# Nanobody variants against a Prunus GDSL esterase/lipase

Target, a GDSL esterase/lipase from Prunus (possibly one domain): MSSCDISKILLNYYCTAQLSYLQDFAVVTKFIIKQLAVDLERIYGLGVGKIAVTAIGPLGCLPRMTSFLSYQNCSEVANLVSIFHNQILRQKVEELNKETKKSSFVILDLYNASLSAIMLPKHHQGYSTLQINPLKPCCVGVSNEYSCGSVDESGAKKYTVCDKPKLSFFWDTIHPSQNGWHEVYSAIKSSLRQLYL

Starting nanobody, numbered sequentially: QVQLAESGGGLVQPGGSLRLSCSASGGTFIIDAVGWYRQAPGKQRELVASIYLSSSGITNYADSVKGRFTISRDNVEKRVYLEMNNLKPEDTAVYYCNALVFFVDYWGQGTQVTVSS

Predicted starting complex, target first:
Amino acid sequence: MSSCDISKILLNYYCTAQLSYLQDFAVVTKFIIKQLAVDLERIYGLGVGKIAVTAIGPLGCLPRMTSFLSYQNCSEVANLVSIFHNQILRQKVEELNKETKKSSFVILDLYNASLSAIMLPKHHQGYSTLQINPLKPCCVGVSNEYSCGSVDESGAKKYTVCDKPKLSFFWDTIHPSQNGWHEVYSAIKSSLRQLYL
Amino acid sequence: QVQLAESGGGLVQPGGSLRLSCSASGGTFIIDAVGWYRQAPGKQRELVASIYLSSSGITNYADSVKGRFTISRDNVEKRVYLEMNNLKPEDTAVYYCNALVFFVDYWGQGTQVTVSS
């Protein structure tokens, strides 16, 4: 399960409903987590003793969200949506662990891991994180009509790729780069170790 | 449904000023950000200025308008303004208000700004 999948569901719901009502968001979030809980119980029933459950990342920091502001800052409102989702998720995981009387389910805190990876200057390769907007994706379409990988009818590229892809956190408008995932993994490594206890 | 209305466009001589206004109606909603975009004939729509309407109030400007344009909000009148000073012929375009409501953006009809002698 990725933040992209959850993001698409939320966007489709809010496109067809009155988008400003927090009640509608809460209904969607609780529905999603209810379905996730069913799936977690199925996995537990297979005899798996420890199960990692991924919190969602800071949706307000996706370039899909920040492009409208030239990638300058994360959306506070969209990040509040992520925080609310993760709060409901935490409550559900606590219930599941109480029912099993074990710490069978471990939340991987992708929200804080991703936020830290995006916001903290990296000593990685000496600098260039000070010169690179951390919210800007490496691969972007030249306009709102085009995306990473787009070509026009003559075969001309309608996207650009940044000079130093290994320094970018985001590859495109919704996906972390290889480096971006490495940074997130490094931040959640201790949580992953809990699966061996 | 969110409805956006722009106003304040018109014809002005080089060096002149205009103030565009954007207002939103159509129900109870939380607008995350507002942006002003412009599109000249035969060109792609481009972001000119934007503002987060959260407590932070962070603004952003295209390089071509920095120091000449100012985006601001009026929480009492629930409007966002674009103050355009020292206008140049290359600023001629249709200017669009864009509002980000959660994950979905909304667009106004646009208002024409023409800068010519």

All structures and outcomes here are a structural model's predictions, plausible but untested by experiment.

## p.Tyr52His

Q: The binder's CDR2 residue Tyr52 lies against target Leu69, Asn73, Cys74 and Ser75, hydrogen-bonding to the backbone of Asn73 and Ser75. What does histidine do here?

A: The variant is predicted to bind worse than its parent, the best design so far. It has no reliable pose, so the reason is uncertain, but histidine may be too short for those bonds.

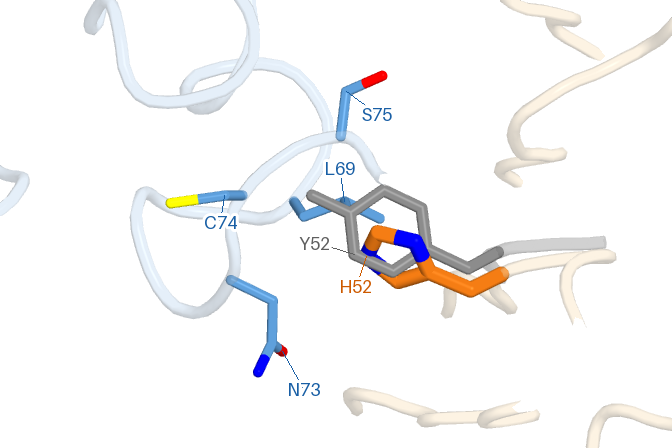
The p.Tyr52His site, with the old side chain gray, the new one orange, and target Leu69, Asn73, Cys74 and Ser75 blue. Only one of the repeated predictions is pictured each time, with dashes for its possible hydrogen bonds; the text counts only contacts that most of the models share.

## p.Thr28Leu and p.Ser56Ala

Q: Binder Thr28 in CDR1 rests on target Tyr21, while Ser56 in CDR2 grazes target Glu76. What follows from removing both hydroxyls?

A: The pair is expected to hurt. The model cannot place this variant with confidence, so contacts offer no explanation. The starting design remains the parent.

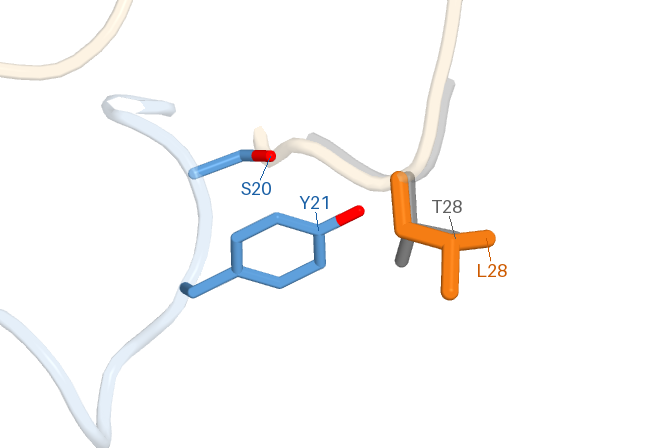
The p.Thr28Leu site near target Ser20 and Tyr21, with the variant overlaid on the parent's pose.

## p.Phe102Tyr, p.Asp105Leu and p.Tyr106Trp

Q: In the binder's CDR3, Phe102 contacts target Val77 and Val81, Asp105 brushes target Phe68, and Tyr106 has no lasting partner. How do these mutations fare?

A: Predicted binding is about the same, and the parent stays. Tyr102 meets target Ser20, Tyr21, Phe25 and Val77, Leu105 settles on target Phe68, and Trp106 finds nothing steady. Binder Tyr52 loses some packing, perhaps offsetting the gains.

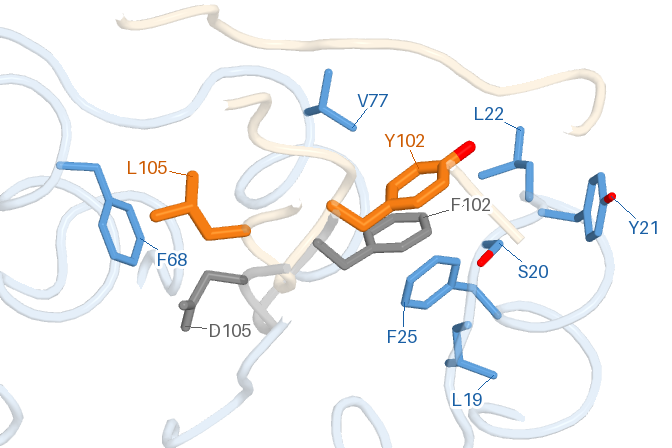
Mutations p.Phe102Tyr and p.Asp105Leu amid target residues including Tyr21, Phe25, Phe68 and Val77.

## p.Phe29Gly, p.Ile30Leu and p.Val104Arg

Q: Binder Phe29 in CDR1 leans on target Ser20, Ile30 skims target Ser20 and Val77, and Val104 in CDR3 contacts target Cys15. What happens when all three change?

A: Little difference is expected, so the parent is kept. Gly29 hardly reaches target Ser20, but Leu30 finds target Tyr21 and Arg104 meets target Ser2 and Gln18. These may compensate for the lost ring.

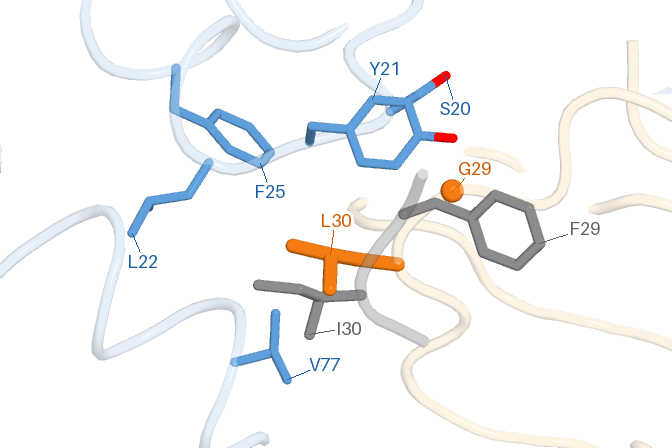
Mutations p.Ile30Leu and p.Phe29Gly near target Ser20, Tyr21, Leu22, Phe25 and Val77.

## p.Tyr52Arg and p.Asn98Leu

Q: Binder Tyr52 bonds to the backbone of target Asn73 and Ser75, and Asn98 in CDR3 just brushes target Phe68. What do arginine and leucine bring?

A: This variant is predicted to bind far better and becomes the parent. Arg52 hydrogen-bonds to target Asn73 and to the backbone of Met65 and Asn73, while lying against Leu69 and Ser75. Its long reach and multiple donors plausibly suit this loop. Leu98 has no steady contact, though neither mutation is tested alone.

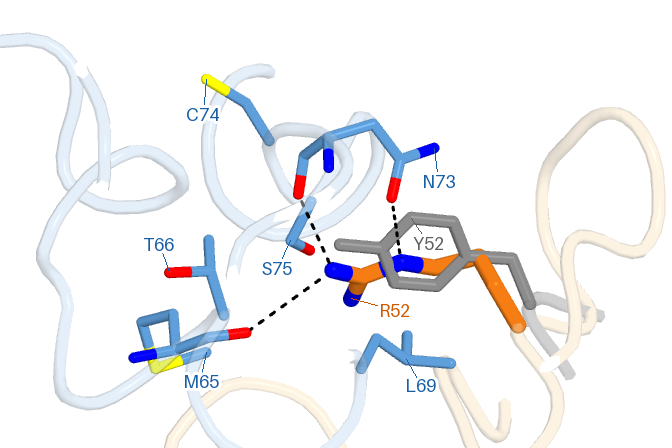
The p.Tyr52Arg site with target Met65, Leu69, Asn73 and Ser75.

## p.Phe29Val, p.Ile30Leu and p.Val34Met

Q: In the binder's CDR1, Phe29 now sits on target Tyr21, Ile30 sits on target Val77, and Val34 grazes target Phe68. How does this hydrophobic reshuffle turn out?

A: It is expected to help, and all three mutations carry forward. Leu30 spans target Ser20, Leu22 and Val77, Val29 has no stable partner, and Met34 remains peripheral. Binder Phe102 gains target Tyr14 and Leu59 while leaving Ser20 and Leu22, so the benefit may come from shared repacking.

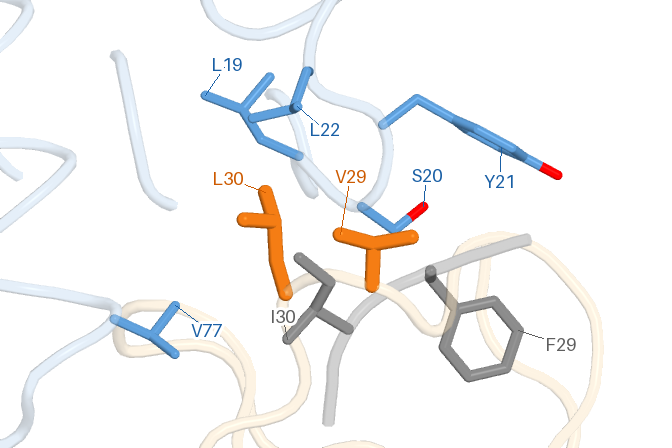
Mutations p.Ile30Leu and p.Phe29Val near target Ser20, Tyr21, Leu22 and Val77.

## p.Leu30Ile, p.Asp32Gly and p.Ser56His

Q: Binder Leu30 covers target Ser20, Leu22 and Val77, Asp32 in CDR1 hydrogen-bonds to target Ser75, and Ser56 skims target Asn73. What is the combined effect?

A: The variant is predicted to bind far worse and is dropped. Ile30 keeps target Leu22 and Val77 and bonds to Ser20 through the backbone, but Gly32 and His56 hold no steady contacts. Losing the aspartate's bond is one possible cause.

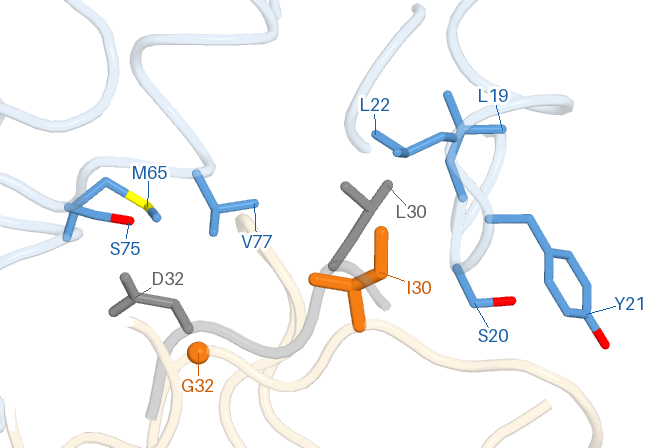
Mutations p.Leu30Ile and p.Asp32Gly with target Ser20, Leu22, Ser75 and Val77.

## p.Ile31Leu

Q: Binder Ile31 in CDR1 scarcely touches target Val77. What does its isomer do?

A: Leucine is expected to help, giving a new parent. Its own contact is just as faint, but binder Val29 gains target Tyr21, binder Leu30 trades target Ser20 for Val81, and binder Phe102 gains target Cys15. The effect is probably indirect, through loop shape.

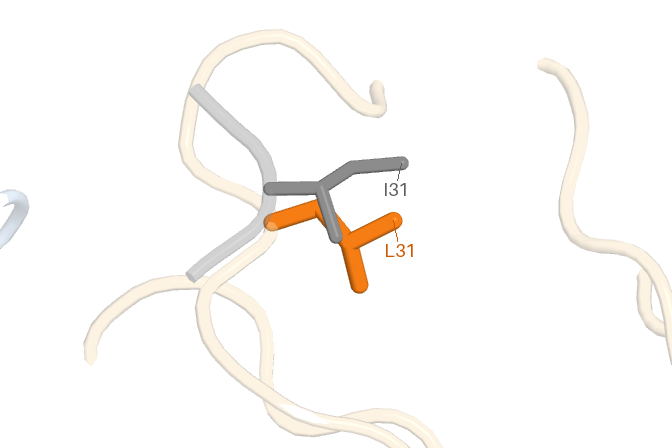
The p.Ile31Leu site, with no target residue near enough to draw.

## p.Val29Phe, p.Leu30Ile and p.Leu98Asn

Q: Binder Val29 now contacts target Tyr21 and Leu22, Leu30 contacts target Val77 and Val81, and Leu98 contacts target Phe68. What if all three revert?

A: Binding is predicted to be worse, so the parent stands. The pose shifts: Phe29 retains only target Tyr21, Ile30 only target Val77, and both Asn98 and binder Tyr37 lose hold of target Phe68. Thinner hydrophobic packing may be responsible.

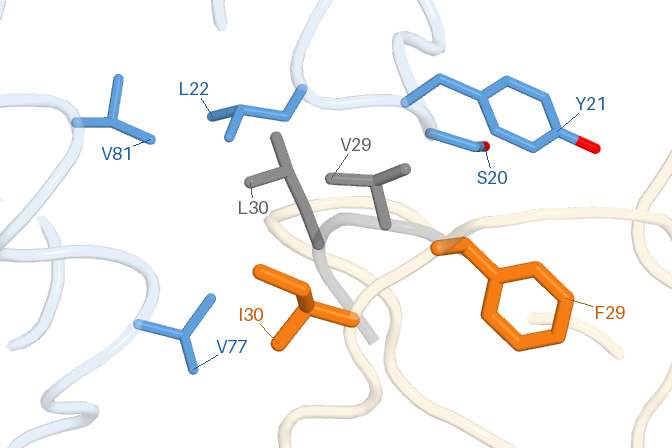
Mutations p.Val29Phe and p.Leu30Ile beside target Tyr21, Leu22, Val77 and Val81.

## p.Gly27Met, p.Ile58Arg and p.Leu100Phe

Q: Binder Gly27 (CDR1) brushes target Leu19 and Ser20, Ile58 (CDR2) lies on target Gln72 and Asn73, and Leu100 (CDR3) on target Met65. How do larger side chains fare?

A: Together they are expected to hurt and are not kept. Met27 reaches target Gln23, Arg58 keeps the same partners, and Phe100 adds target Arg64 and Phe68. Binder Phe102 loses target Cys15, but the contacts give no clear explanation.

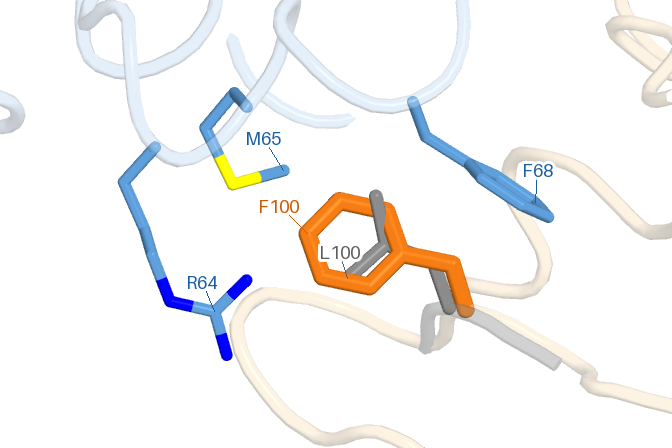
The p.Leu100Phe site with target Arg64, Met65 and Phe68.

## p.Leu30Ile

Q: Binder Leu30 rests on target Val77 and Val81. What does isoleucine do on its own?

A: The model predicts worse binding, and leucine stays. Ile30 gives up target Val81 for Tyr21, Leu22, Phe25 and a backbone bond to Ser20, while binder Phe102 loses target Cys15 and Leu59. Branching nearer the backbone may disturb how the two loops pack together.

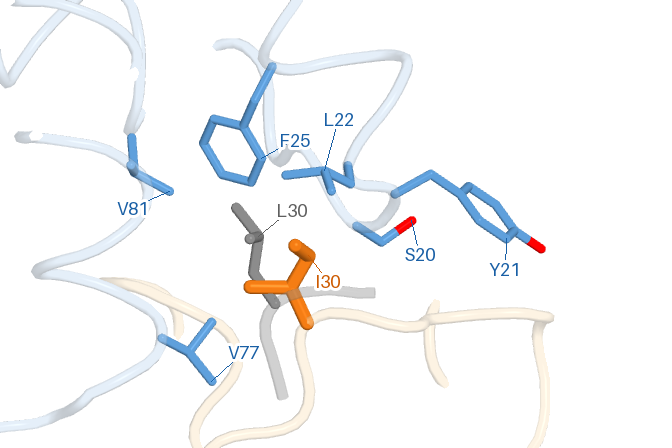
The p.Leu30Ile site among target Tyr21, Leu22, Phe25, Val77 and Val81.

## p.Arg52Val and p.Ser55Tyr

Q: Binder Arg52 hydrogen-bonds to target Asn73 and lies against Leu69 and Ser75, while Ser55 in CDR2 grazes target Glu76. What comes of shrinking one and enlarging the other?

A: The exchange is expected to hurt, leaving the parent in place. Val52 touches only target Leu69, and Tyr55 remains marginal. Valine's side chain cannot hydrogen-bond, which likely contributes.

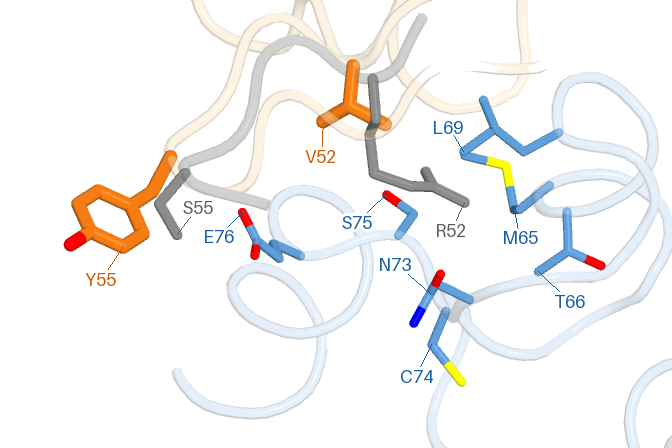
Mutations p.Arg52Val and p.Ser55Tyr near target Leu69, Asn73, Ser75 and Glu76.

## p.Val29Ile

Q: Binder Val29 nestles against target Tyr21 and Leu22. What does an extra carbon change?

A: Predicted binding holds about level, and valine is retained. Ile29 contacts target Leu19 instead, apparently swapping one hydrophobic surface for another.

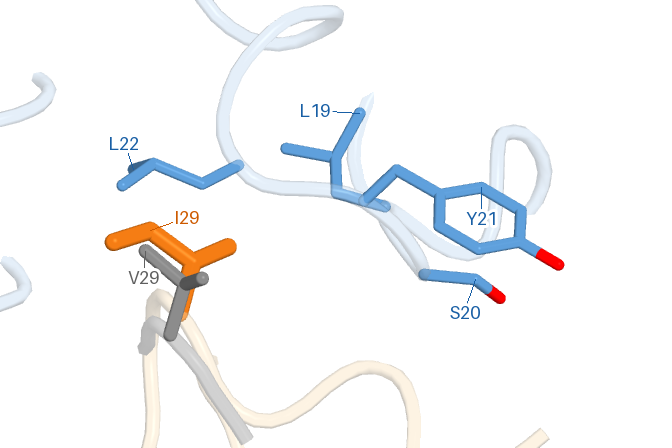
The p.Val29Ile site beside target Leu19, Ser20, Tyr21 and Leu22.

## p.Gly27Asp, p.Asp32Pro and p.Leu100Met

Q: Binder Gly27 skims target Leu19 and Ser20, Asp32 hydrogen-bonds to target Ser75, and Leu100 contacts target Met65. Where do these mutations lead?

A: They are expected to hurt greatly and are discarded. Asp27 bonds to target Ser20 and Tyr21, and Met100 adds target Phe68, but Pro32 loses the bond to target Ser75. Binder Val29 also leaves its partners. Proline may distort CDR1, though its share is not isolated.

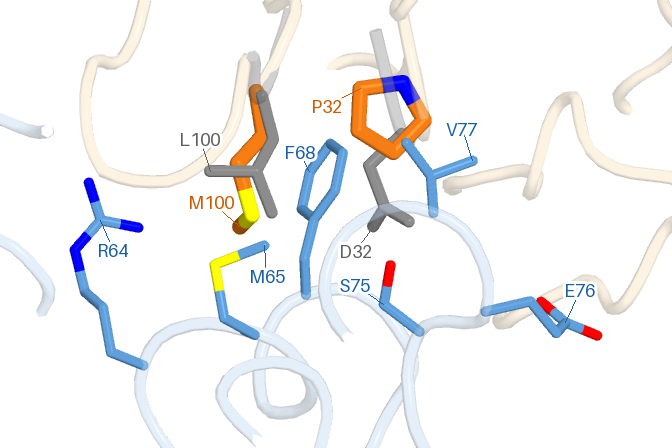
Mutations p.Leu100Met and p.Asp32Pro with target Met65, Phe68 and Ser75.

## p.Thr59Asn

Q: Binder Thr59 in CDR2 hydrogen-bonds through its backbone to target Gln72. How does asparagine compare?

A: It is predicted to bind about equally, so the parent remains. The bond persists, probably because it needs no particular side chain, although binder Asn60 loses its bond to the backbone of target Phe68.

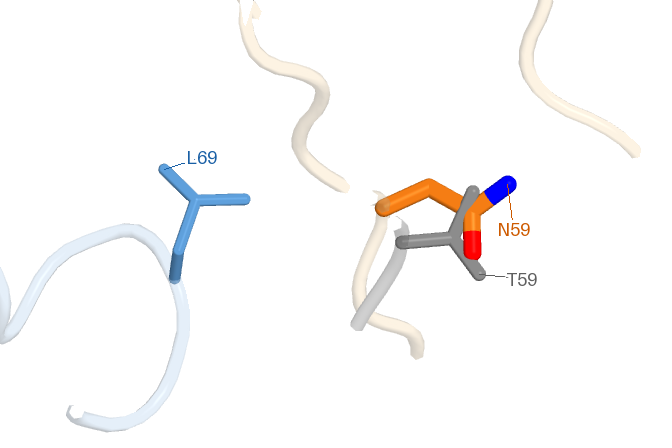
The p.Thr59Asn site near target Leu69.

## What this target wants

The best design is the p.Ile31Leu variant, which also carries p.Phe29Val, p.Ile30Leu, p.Val34Met, p.Tyr52Arg and p.Asn98Leu. It is predicted to bind far better than the start, with a confidently modelled interface.

Final sequence: QVQLAESGGGLVQPGGSLRLSCSASGGTVLLDAMGWYRQAPGKQRELVASIRLSSSGITNYADSVKGRFTISRDNVEKRVYLEMNNLKPEDTAVYYCLALVFFVDYWGQGTQVTVSS

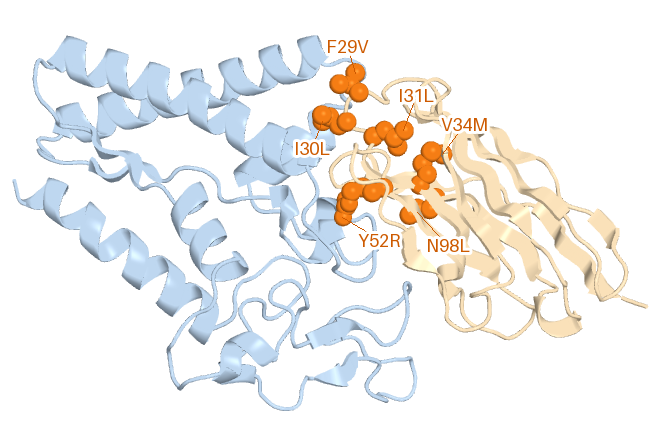
The final complex, with the target pale blue, the binder pale orange and side chains changed from the start as orange spheres.

The predictions favor a polar grip on the target's Asn73–Glu76 stretch. Binder Arg52 supplies long hydrogen-bond donors for target Asn73, binder Asp32 an acceptor for target Ser75, and binder Ser54 a hydroxyl for target Glu76.

They also favor hydrophobic packing alongside it. Binder Phe102 sits among target Leu11, Tyr14, Cys15, Leu59, Ala78 and Val81. Binder Leu100 and Phe103 cover target Met65, with binder Asp105 forming a salt bridge to neighboring target Arg64. Binder Ala33, Tyr37, Leu47 and Leu98 surround target Phe68. In the binder's CDR1, leucine is preferred at 30 and 31, while 29 accepts valine or isoleucine.

The predictions argue against histidine at binder position 52 and isoleucine at 30. Valine at 52 and glycine or proline at 32 also look risky, although each appears only with other mutations. Extra contacts alone are a poor guide, since several variants gain them and are still expected to bind worse.